An aspartate in a loop of the target, a bacterial hotdog fold thioesterase, marks the site bound in these models: the heavy chain of an antibody Fv gathers its CDR-H1 and CDR-H3 around it. All structures and changes in binding described here are predictions, and none has been measured.

Target sequence: MIWFHKSVQVNDIQPLGKNTIGELIGLEFTEIGPDFLKGRMPVDHRTHQPYGLLHGGASCVLAETLGSVASALVIDQSKFICVGLEINANHIRGVREGFVTGTATPIHIGASTHVWDIRIQDERDKLVCISRLTVAILPKK

Starting Fv: VH: QVQLVQSGAEVKKPGASVKVSCKAFGYTFTDYSIHWVRQAPGQGLEWVGWIRPISGSTNYAQKFQGRVTMTRDTSISTAYMELSRLRSDDTAVYYCARARTSTGALDIWGQGTMVTVSS VL: DIQMTQSPSSVSASVGDRVTIACRASESIKDFLNWYQQRPGKAPQLLIYAANRLESGVPSRFSGSGSGTDFTLTINSLQPEDFATYYCQQAVTGHPTFGGGTKLEIK

The two are predicted to dock like this:
């Protein structure tokens, strides 16, 4: 298990979405596993681009949110903070409706940087987006 | 022709262990978790646990903690479930099933392996 | 763990009937509910995922509804092959749980 608190459950982190861009687009956390974090967002008017496909930027919001929250769960938040440093994404497949689900898994958990792999899939698990997020780990002042 | 093929029936005495195999065909084994579900004669479905083949990470139902071990060999696309200290109430058909990441739906099931525990 | 309660435990019906099977979760599972059909002597098969999405190859006489804690599976115009046991399953956590099953028998 990679989390700082090994008893953390998905309902403990849902409040992190209150009053954020995630709440506006319907993003929700769905599962905390021993070495992964999942979340989803709807594919509807909140996340559509002008032609009715899932907006690639909305996928980036999902990926950024999952990786950043995963880093926060890994670190001792009494001593450290985490901030997003770089995100990249490749948009593989268009989606018009339903939900997409992102799964953040660690590539690297270092003392000063974390790197997350985020795979976003449709309701039949077809790949929609591959993303990498680099998170900087800084001492709390 | 996506399928999961399980090892054959087993008869065991109380206190023994059993290891059931589940071989995947027709898809990328490491892309999906494998769940184990059992069904005692005349009874409902009972979740035993899952394994993620890509990492080997596992999660077990509380009832089986300390008695079950799930492993895999990615080179032969095979998952295993080993249950130790068998009791008569472990007599059941044991299924492996592939789970979708997005919905948790068990979309492909193995044929089942009957494990009979009798003295 | 989230407990899943299915009702009724059994039902007798005739070909052509409409049947509704209920499933209740002990806490909200949103739409993370899946339905399975198990014919005698066979492995279960996925019917419905995400509460109301039909799996490929499943006849349109099957439908699912609900969200949160209360869900239903409806079979319109029963056919002989529909006499089986039906299970609901929550998938909202890393600890899936099944309902107790509903056996659908021919009258």
């Amino acid at each position: 298990m990679i989390w700082f608190h090994k008893s953390v459950q998905v309902n403990d982190i849902q409040p992190l979405g209150k009053n954020t861009i995630g709440e506006l687009i319907g993003l929700e956390f769905t599962e905390i596993g021993p070495d992964f974090l999942k979340g989803r967002m709807p594919v509807d008017h909140r996340t559509h681009q002008p032609y009715g496909l899932l907006h690639g930027g909305a996928s980036c919001v999902l990926a950024e949110t999952l990786g950043s929250v995963a880093s926060a769960l890994v670190i001792d938040q009494s001593k450290f903070i985490c901030v997003g440093l770089e995100i990249n994404a490749n948009h593989i497949r268009g989606v018009r409706e339903g939900f997409v689900t992102g799964t953040a898994t660690p590539i690297h958990i270092g003392a000063s940087t974390h790197v997350w792999d985020i795979r976003i899939q449709d309701e039949r698990d077809k790949l929609v987006c591959i993303s990498r997020l680099t998170v900087a780990i800084l001492p709390k002042k | 022709q996506v399928q999961l093929v399980q090892s054959g029936a087993e008869v065991k005495k109380p206190g023994a262990s059993v290891k059931v195999s589940c071989k995947a065909f027709g898809y990328t084994f490491t892309d999906y978790s494998i769940h184990w579900v059992r069904q005692a004669p005349g009874q409902g479905l009972e979740w035993v646990g899952w394994i993620r083949p890509i990492s080997g990470s596992t999660n077990y139902a509380q009832k089986f903690q300390g008695r079950v071990t799930m492993t895999r060999d990615t080179s032969i696309s095979t998952a295993y479930m080993e249950l130790s200290r068998l009791r008569s109430d472990d007599t059941a058909v044991y299924y492996c099933a592939r789970a979708r990441t997005s919905t948790g739906a068990l979309d492909i099931w193995g044929q089942g392996t009957m494990v009979t525990v009798s003295s | 763990d989230i407990q899943m309660t299915q009702s009724p435990s059994s039902v007798s019906a005739s070909v052509g009937d409409r049947v509704t099977i209920a499933c209740r979760a002990s806490e909200s599972i949103k739409d993370f509910l899946n339905w399975y059909q198990q014919r005698p002597g066979k492995a279960p098969q996925l019917l419905i995922y995400a509460a109301n999405r039909l799996e490929s190859g499943v006849p349109s006489r099957f439908s699912g509804s609900g969200s949160g804690t209360d869900f239903t599976l409806t079979i319109n115009s029963l056919q002989p092959e529909d006499f089986a046991t039906y299970y609901c399953q929550q998938a909202v956590t890393g600890h899936p749980t099944f309902g107790g099953g509903t056996k659908l028998e021919i009258k």

Numbering is sequential along each chain. Heavy and light chain residues carry the prefixes H: and L:, while target residues, such as this aspartate, D125, carry none. Each design is compared with the parent, the best design up to that point.

## Design 1: L:29

The swap is I to V at position L:29, a CDR-L1 residue with no persistent target contact. It is expected to improve binding and is carried forward. Valine makes no lasting contact either, so the interface does not explain the gain.

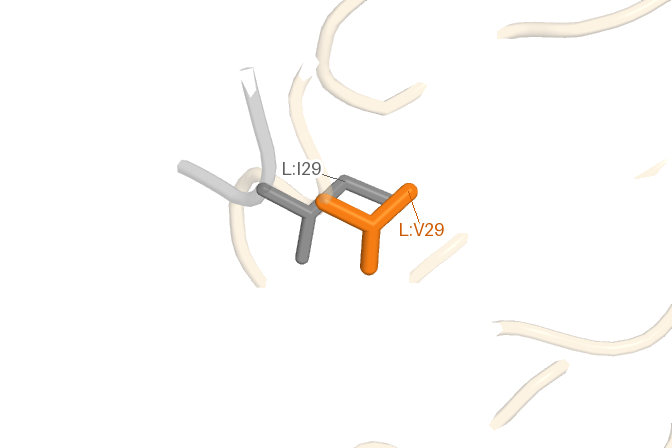
I to V at position L:29, with the old side chain in gray and the new in orange; target residues, blue in other close-ups, are too distant to appear. Here and below, any dashes link polar atoms that lie close in one sampled model; a bond that most other predictions lack is treated as absent in the text.

## Design 2: L:94

G to K at position L:94 replaces a CDR-L3 glycine that grazes E31. If this swap is introduced, binding is predicted to weaken sharply, and the parent stands. The variant cannot be placed reliably on the target. A long side chain may not fit here, or the loop may need the backbone freedom of glycine.

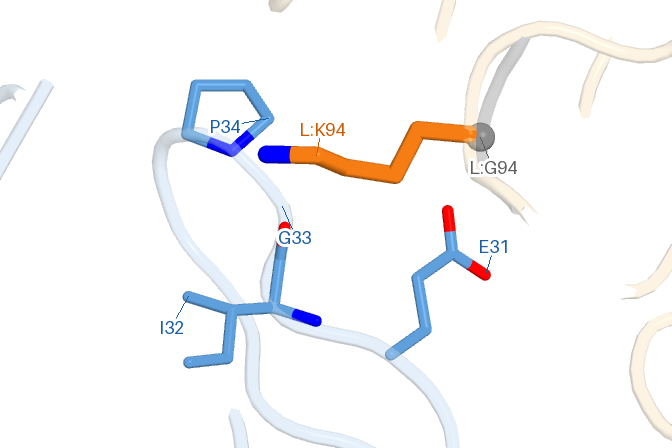
G to K at position L:94, overlaid on the parent's pose, with E31, I32, G33 and P34.

## Design 3: H:33

S to R at position H:33 alters a CDR-H1 serine that has no stable partner on the target. In silico, the swap should raise affinity, and this design becomes the parent. The arginine forms a salt bridge with E31 while also approaching the positive K38. Reaching the carboxylate apparently outweighs that repulsion.

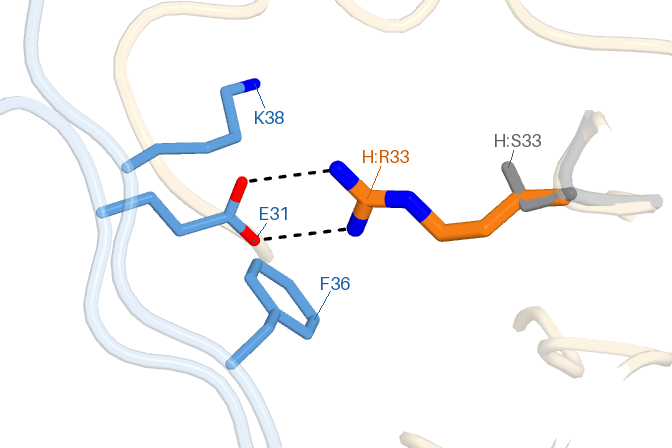
S to R at position H:33, with E31, F36 and K38.

## Design 4: L:54

L to Q at position L:54 changes a CDR-L2 leucine in marginal contact with R124. In this variant, the modelled interaction is about as strong as before, and the swap is not kept. The glutamine gains a backbone hydrogen bond with R124, which may do little more than replace a bond to water.

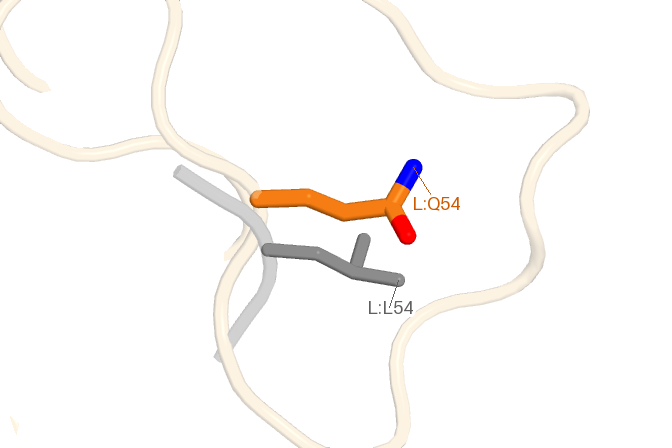
L to Q at position L:54, with no target residue near enough to be drawn.

## Design 5: H:100

R to K at position H:100 concerns a CDR-H3 arginine that rests against D125 and the like-charged R124. The swap is expected to weaken binding greatly and is dropped. No dependable binding mode emerges. Since lysine keeps the charge, the flat guanidinium group or longer reach of arginine probably matters.

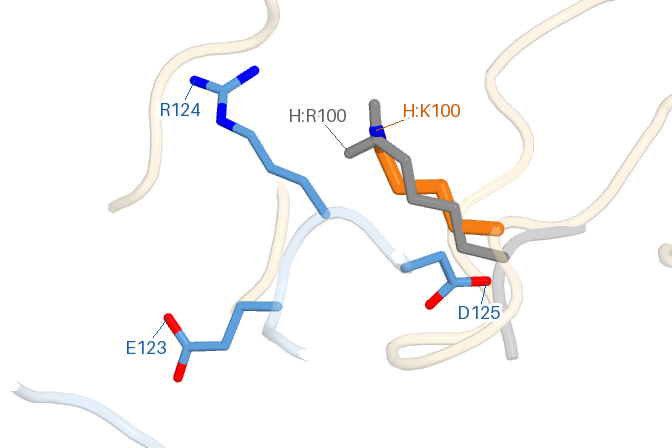
R to K at position H:100, overlaid on the parent's pose, with E123, R124 and D125.

## Design 6: H:103

T to H at position H:103 replaces a CDR-H3 threonine that only brushes E123. If histidine is introduced, predicted binding falls steeply, so threonine stays. The arrangement of the complex becomes uncertain. The ring may crowd the interface or disturb a loop shape that the compact threonine supports.

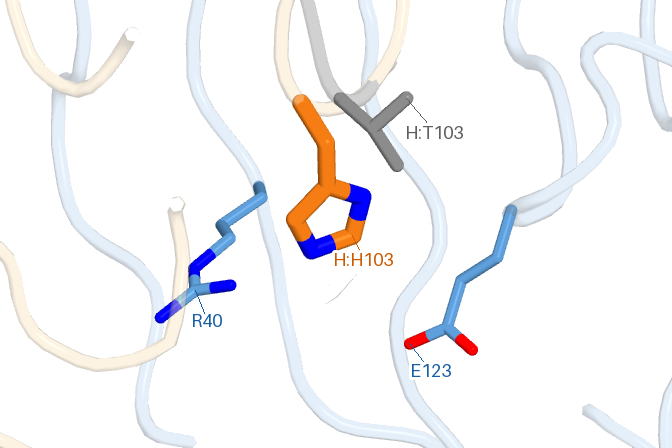
T to H at position H:103, overlaid on the parent's pose, with R40 and E123.

## Design 7: H:102

The swap is S to K at position H:102. This CDR-H3 serine lies against E123 and hydrogen bonds to the backbone of D122 and E123, with further hydrogen bonds to D125. In silico, lysine should lower affinity severely, and it is not adopted. Its contacts cannot be assigned with confidence, but it is probably too long to reproduce the close network of a small hydroxyl side chain.

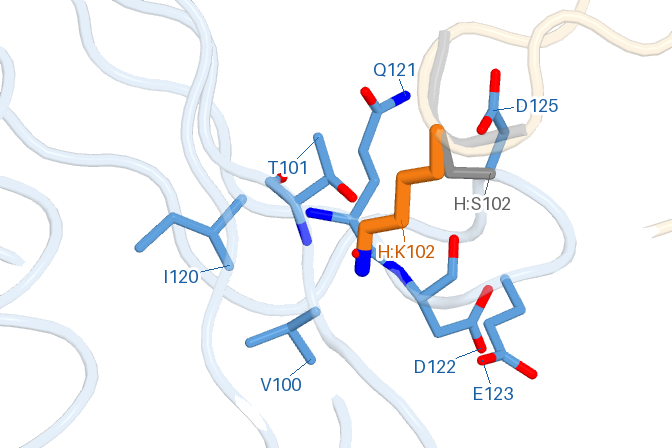
S to K at position H:102, overlaid on the parent's pose, with target residues including Q121, D122, E123 and D125.

## Design 8: L:30

K to Q at position L:30 exchanges the CDR-L1 lysine that forms a salt bridge with E28. In the glutamine variant, the computed interaction is much weaker, and the parent is retained. The Fv finds no well-defined position on the target. A neutral amide likely cannot stand in for the charge pair.

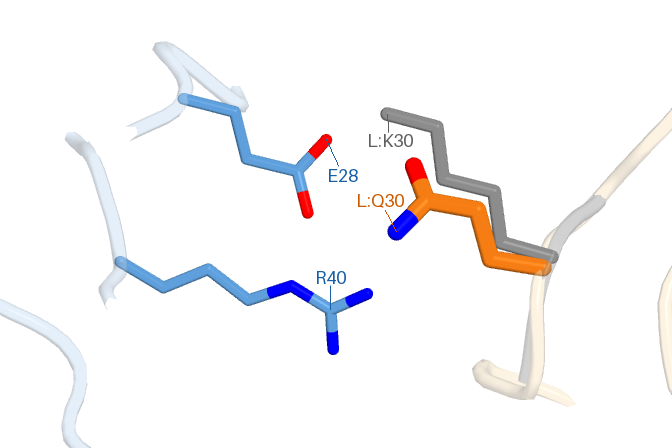
K to Q at position L:30, overlaid on the parent's pose, with E28 and R40.

## Design 9: L:32

F to E at position L:32 replaces a CDR-L1 ring that sits against T30 and R40. The swap is expected to weaken binding substantially and is discarded. No reliable complex is obtained. Although glutamate could in principle pair with R40, this patch seems to prefer a broad aromatic face, and L:D31 already supplies a counter-charge.

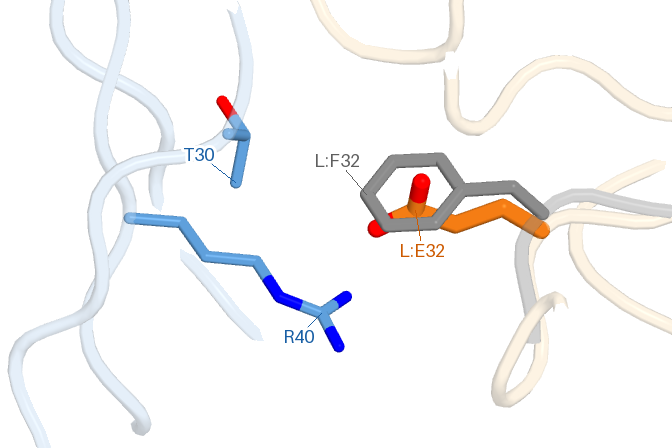
F to E at position L:32, overlaid on the parent's pose, with T30 and R40.

## Design 10: H:103

T to Y at position H:103 returns to the threonine at the edge of E123. If tyrosine is introduced, binding is predicted to be far weaker, and the parent is unchanged. As with histidine, the bound geometry is unresolved. Together the two swaps suggest little tolerance for bulky rings here, despite the threonine's slight direct contact.

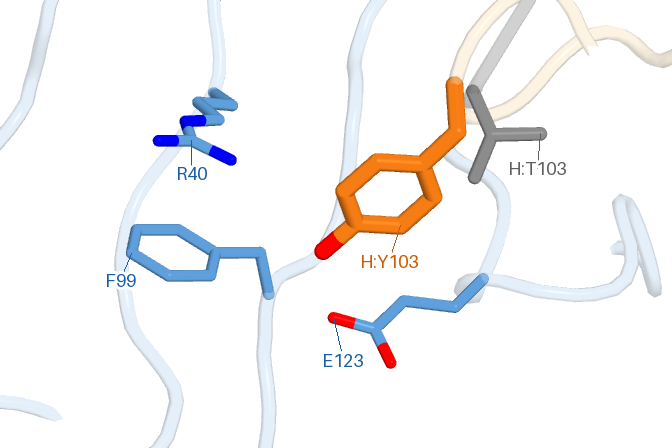
T to Y at position H:103, overlaid on the parent's pose, with R40, F99 and E123.

## Design 11: H:50

W to L at position H:50 changes the CDR-H2 tryptophan that covers P34 and F36. In silico, the swap should lower affinity markedly, so tryptophan remains. Leucine keeps no steady hold on the target, and D35 loses its salt bridge with H:R52 and its hydrogen bonds with H:S55 and H:S57. The large indole probably both packs against the hydrophobic patch and seats CDR-H2 beside D35.

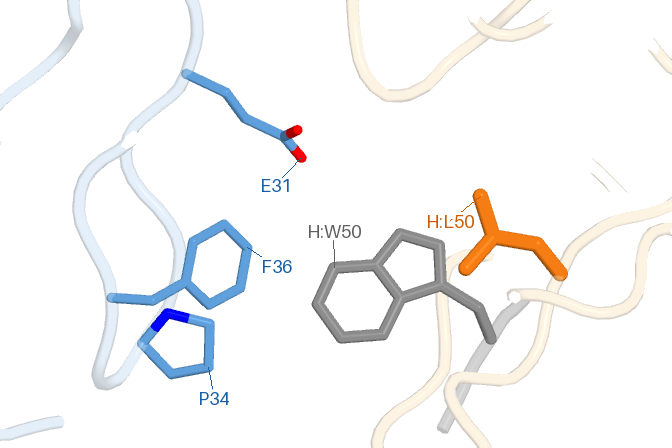
W to L at position H:50, with E31, P34 and F36.

## Design 12: L:55

E to W at position L:55 replaces a CDR-L2 glutamate that forms a salt bridge with R124 in the starting Fv but only skims it in the parent. In this variant, the predicted interaction is greatly weakened, and the swap is set aside. Tryptophan finds no consistent partner. H:T101 no longer packs against K38, nor H:S102 against E123, and H:R100 loses its close approach to the charge of R124. The added bulk or lost charge may shift how CDR-H3 meets the target.

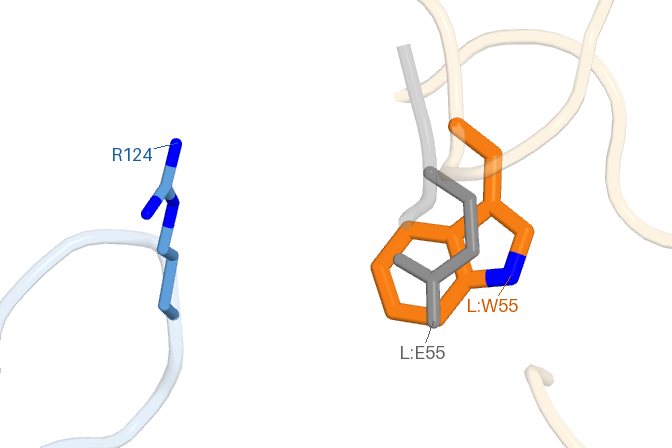
E to W at position L:55, with R124.

## Design 13: L:93

T to N at position L:93 alters a CDR-L3 threonine without sustained target contact. The swap is expected to improve binding and joins the parent. Asparagine lightly touches V10, T30 and E31. It may extend the rim of the interface, although such faint contacts offer only a partial explanation.

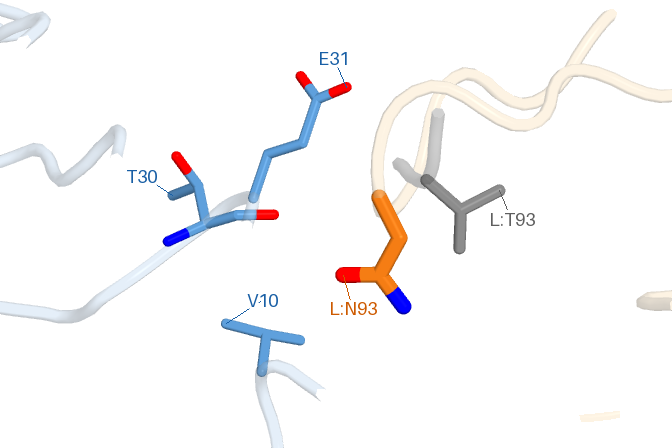
T to N at position L:93, with V10, T30 and E31.

## Design 14: H:33

R to M at position H:33 exchanges the arginine that pairs with E31 and lies near K38. If methionine is introduced, binding is predicted to weaken, so arginine is kept. Methionine packs against F36 and avoids the repulsion from K38, but gives up the salt bridge. Arginine's advantage over both serine and methionine points to pairing with E31 as the useful feature.

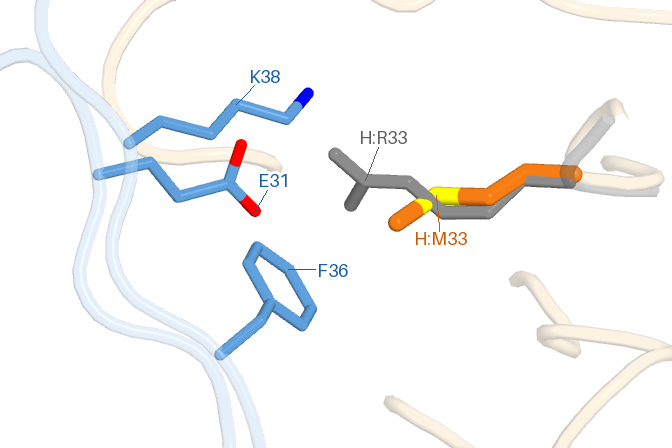
R to M at position H:33, with E31, F36 and K38.

## Final design and site preferences

Design 13 is the best overall and is predicted to bind far better than the starting Fv. It combines I to V at position L:29, S to R at position H:33 and T to N at position L:93, and its interface is modelled with confidence.

Final Fv: VH: QVQLVQSGAEVKKPGASVKVSCKAFGYTFTDYRIHWVRQAPGQGLEWVGWIRPISGSTNYAQKFQGRVTMTRDTSISTAYMELSRLRSDDTAVYYCARARTSTGALDIWGQGTMVTVSS VL: DIQMTQSPSSVSASVGDRVTIACRASESVKDFLNWYQQRPGKAPQLLIYAANRLESGVPSRFSGSGSGTDFTLTINSLQPEDFATYYCQQAVNGHPTFGGGTKLEIK

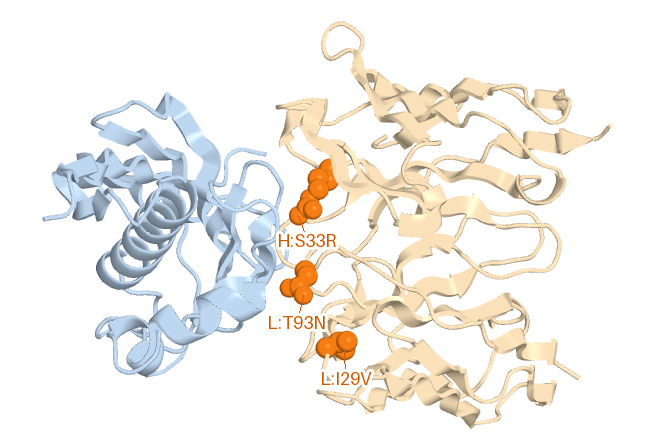
The final complex, with the target in pale blue, the binder in pale orange and side chains that differ from the start as orange spheres.

At the target loop around D125, the predictions favor a closely fitted CDR-H3: arginine at H:100, a small hydrogen-bonding serine at H:102 and a compact threonine at H:103. They favor aromatic side chains on two other patches, with H:W50 against P34 and F36, and L:F32 against T30 and R40.

Positive side chains are preferred opposite the acidic strand, where L:K30 meets E28 and H:R33 meets E31. The final model also pairs L:E55 with R124, H:R52 with D35, L:D31 with R40 and L:R53 with E123, although no swap tests the last three. Valine at L:29 and asparagine at L:93 help predicted binding with little or no direct contact.

The predictions argue against removing the charges that face E28 and E31, giving up the aromatic ring at H:50 or L:32, or treating lysine as equivalent to arginine at H:100. They likewise disfavor the larger side chains tried at H:102, H:103, L:55 and L:94, even where the original residue hardly reaches the target.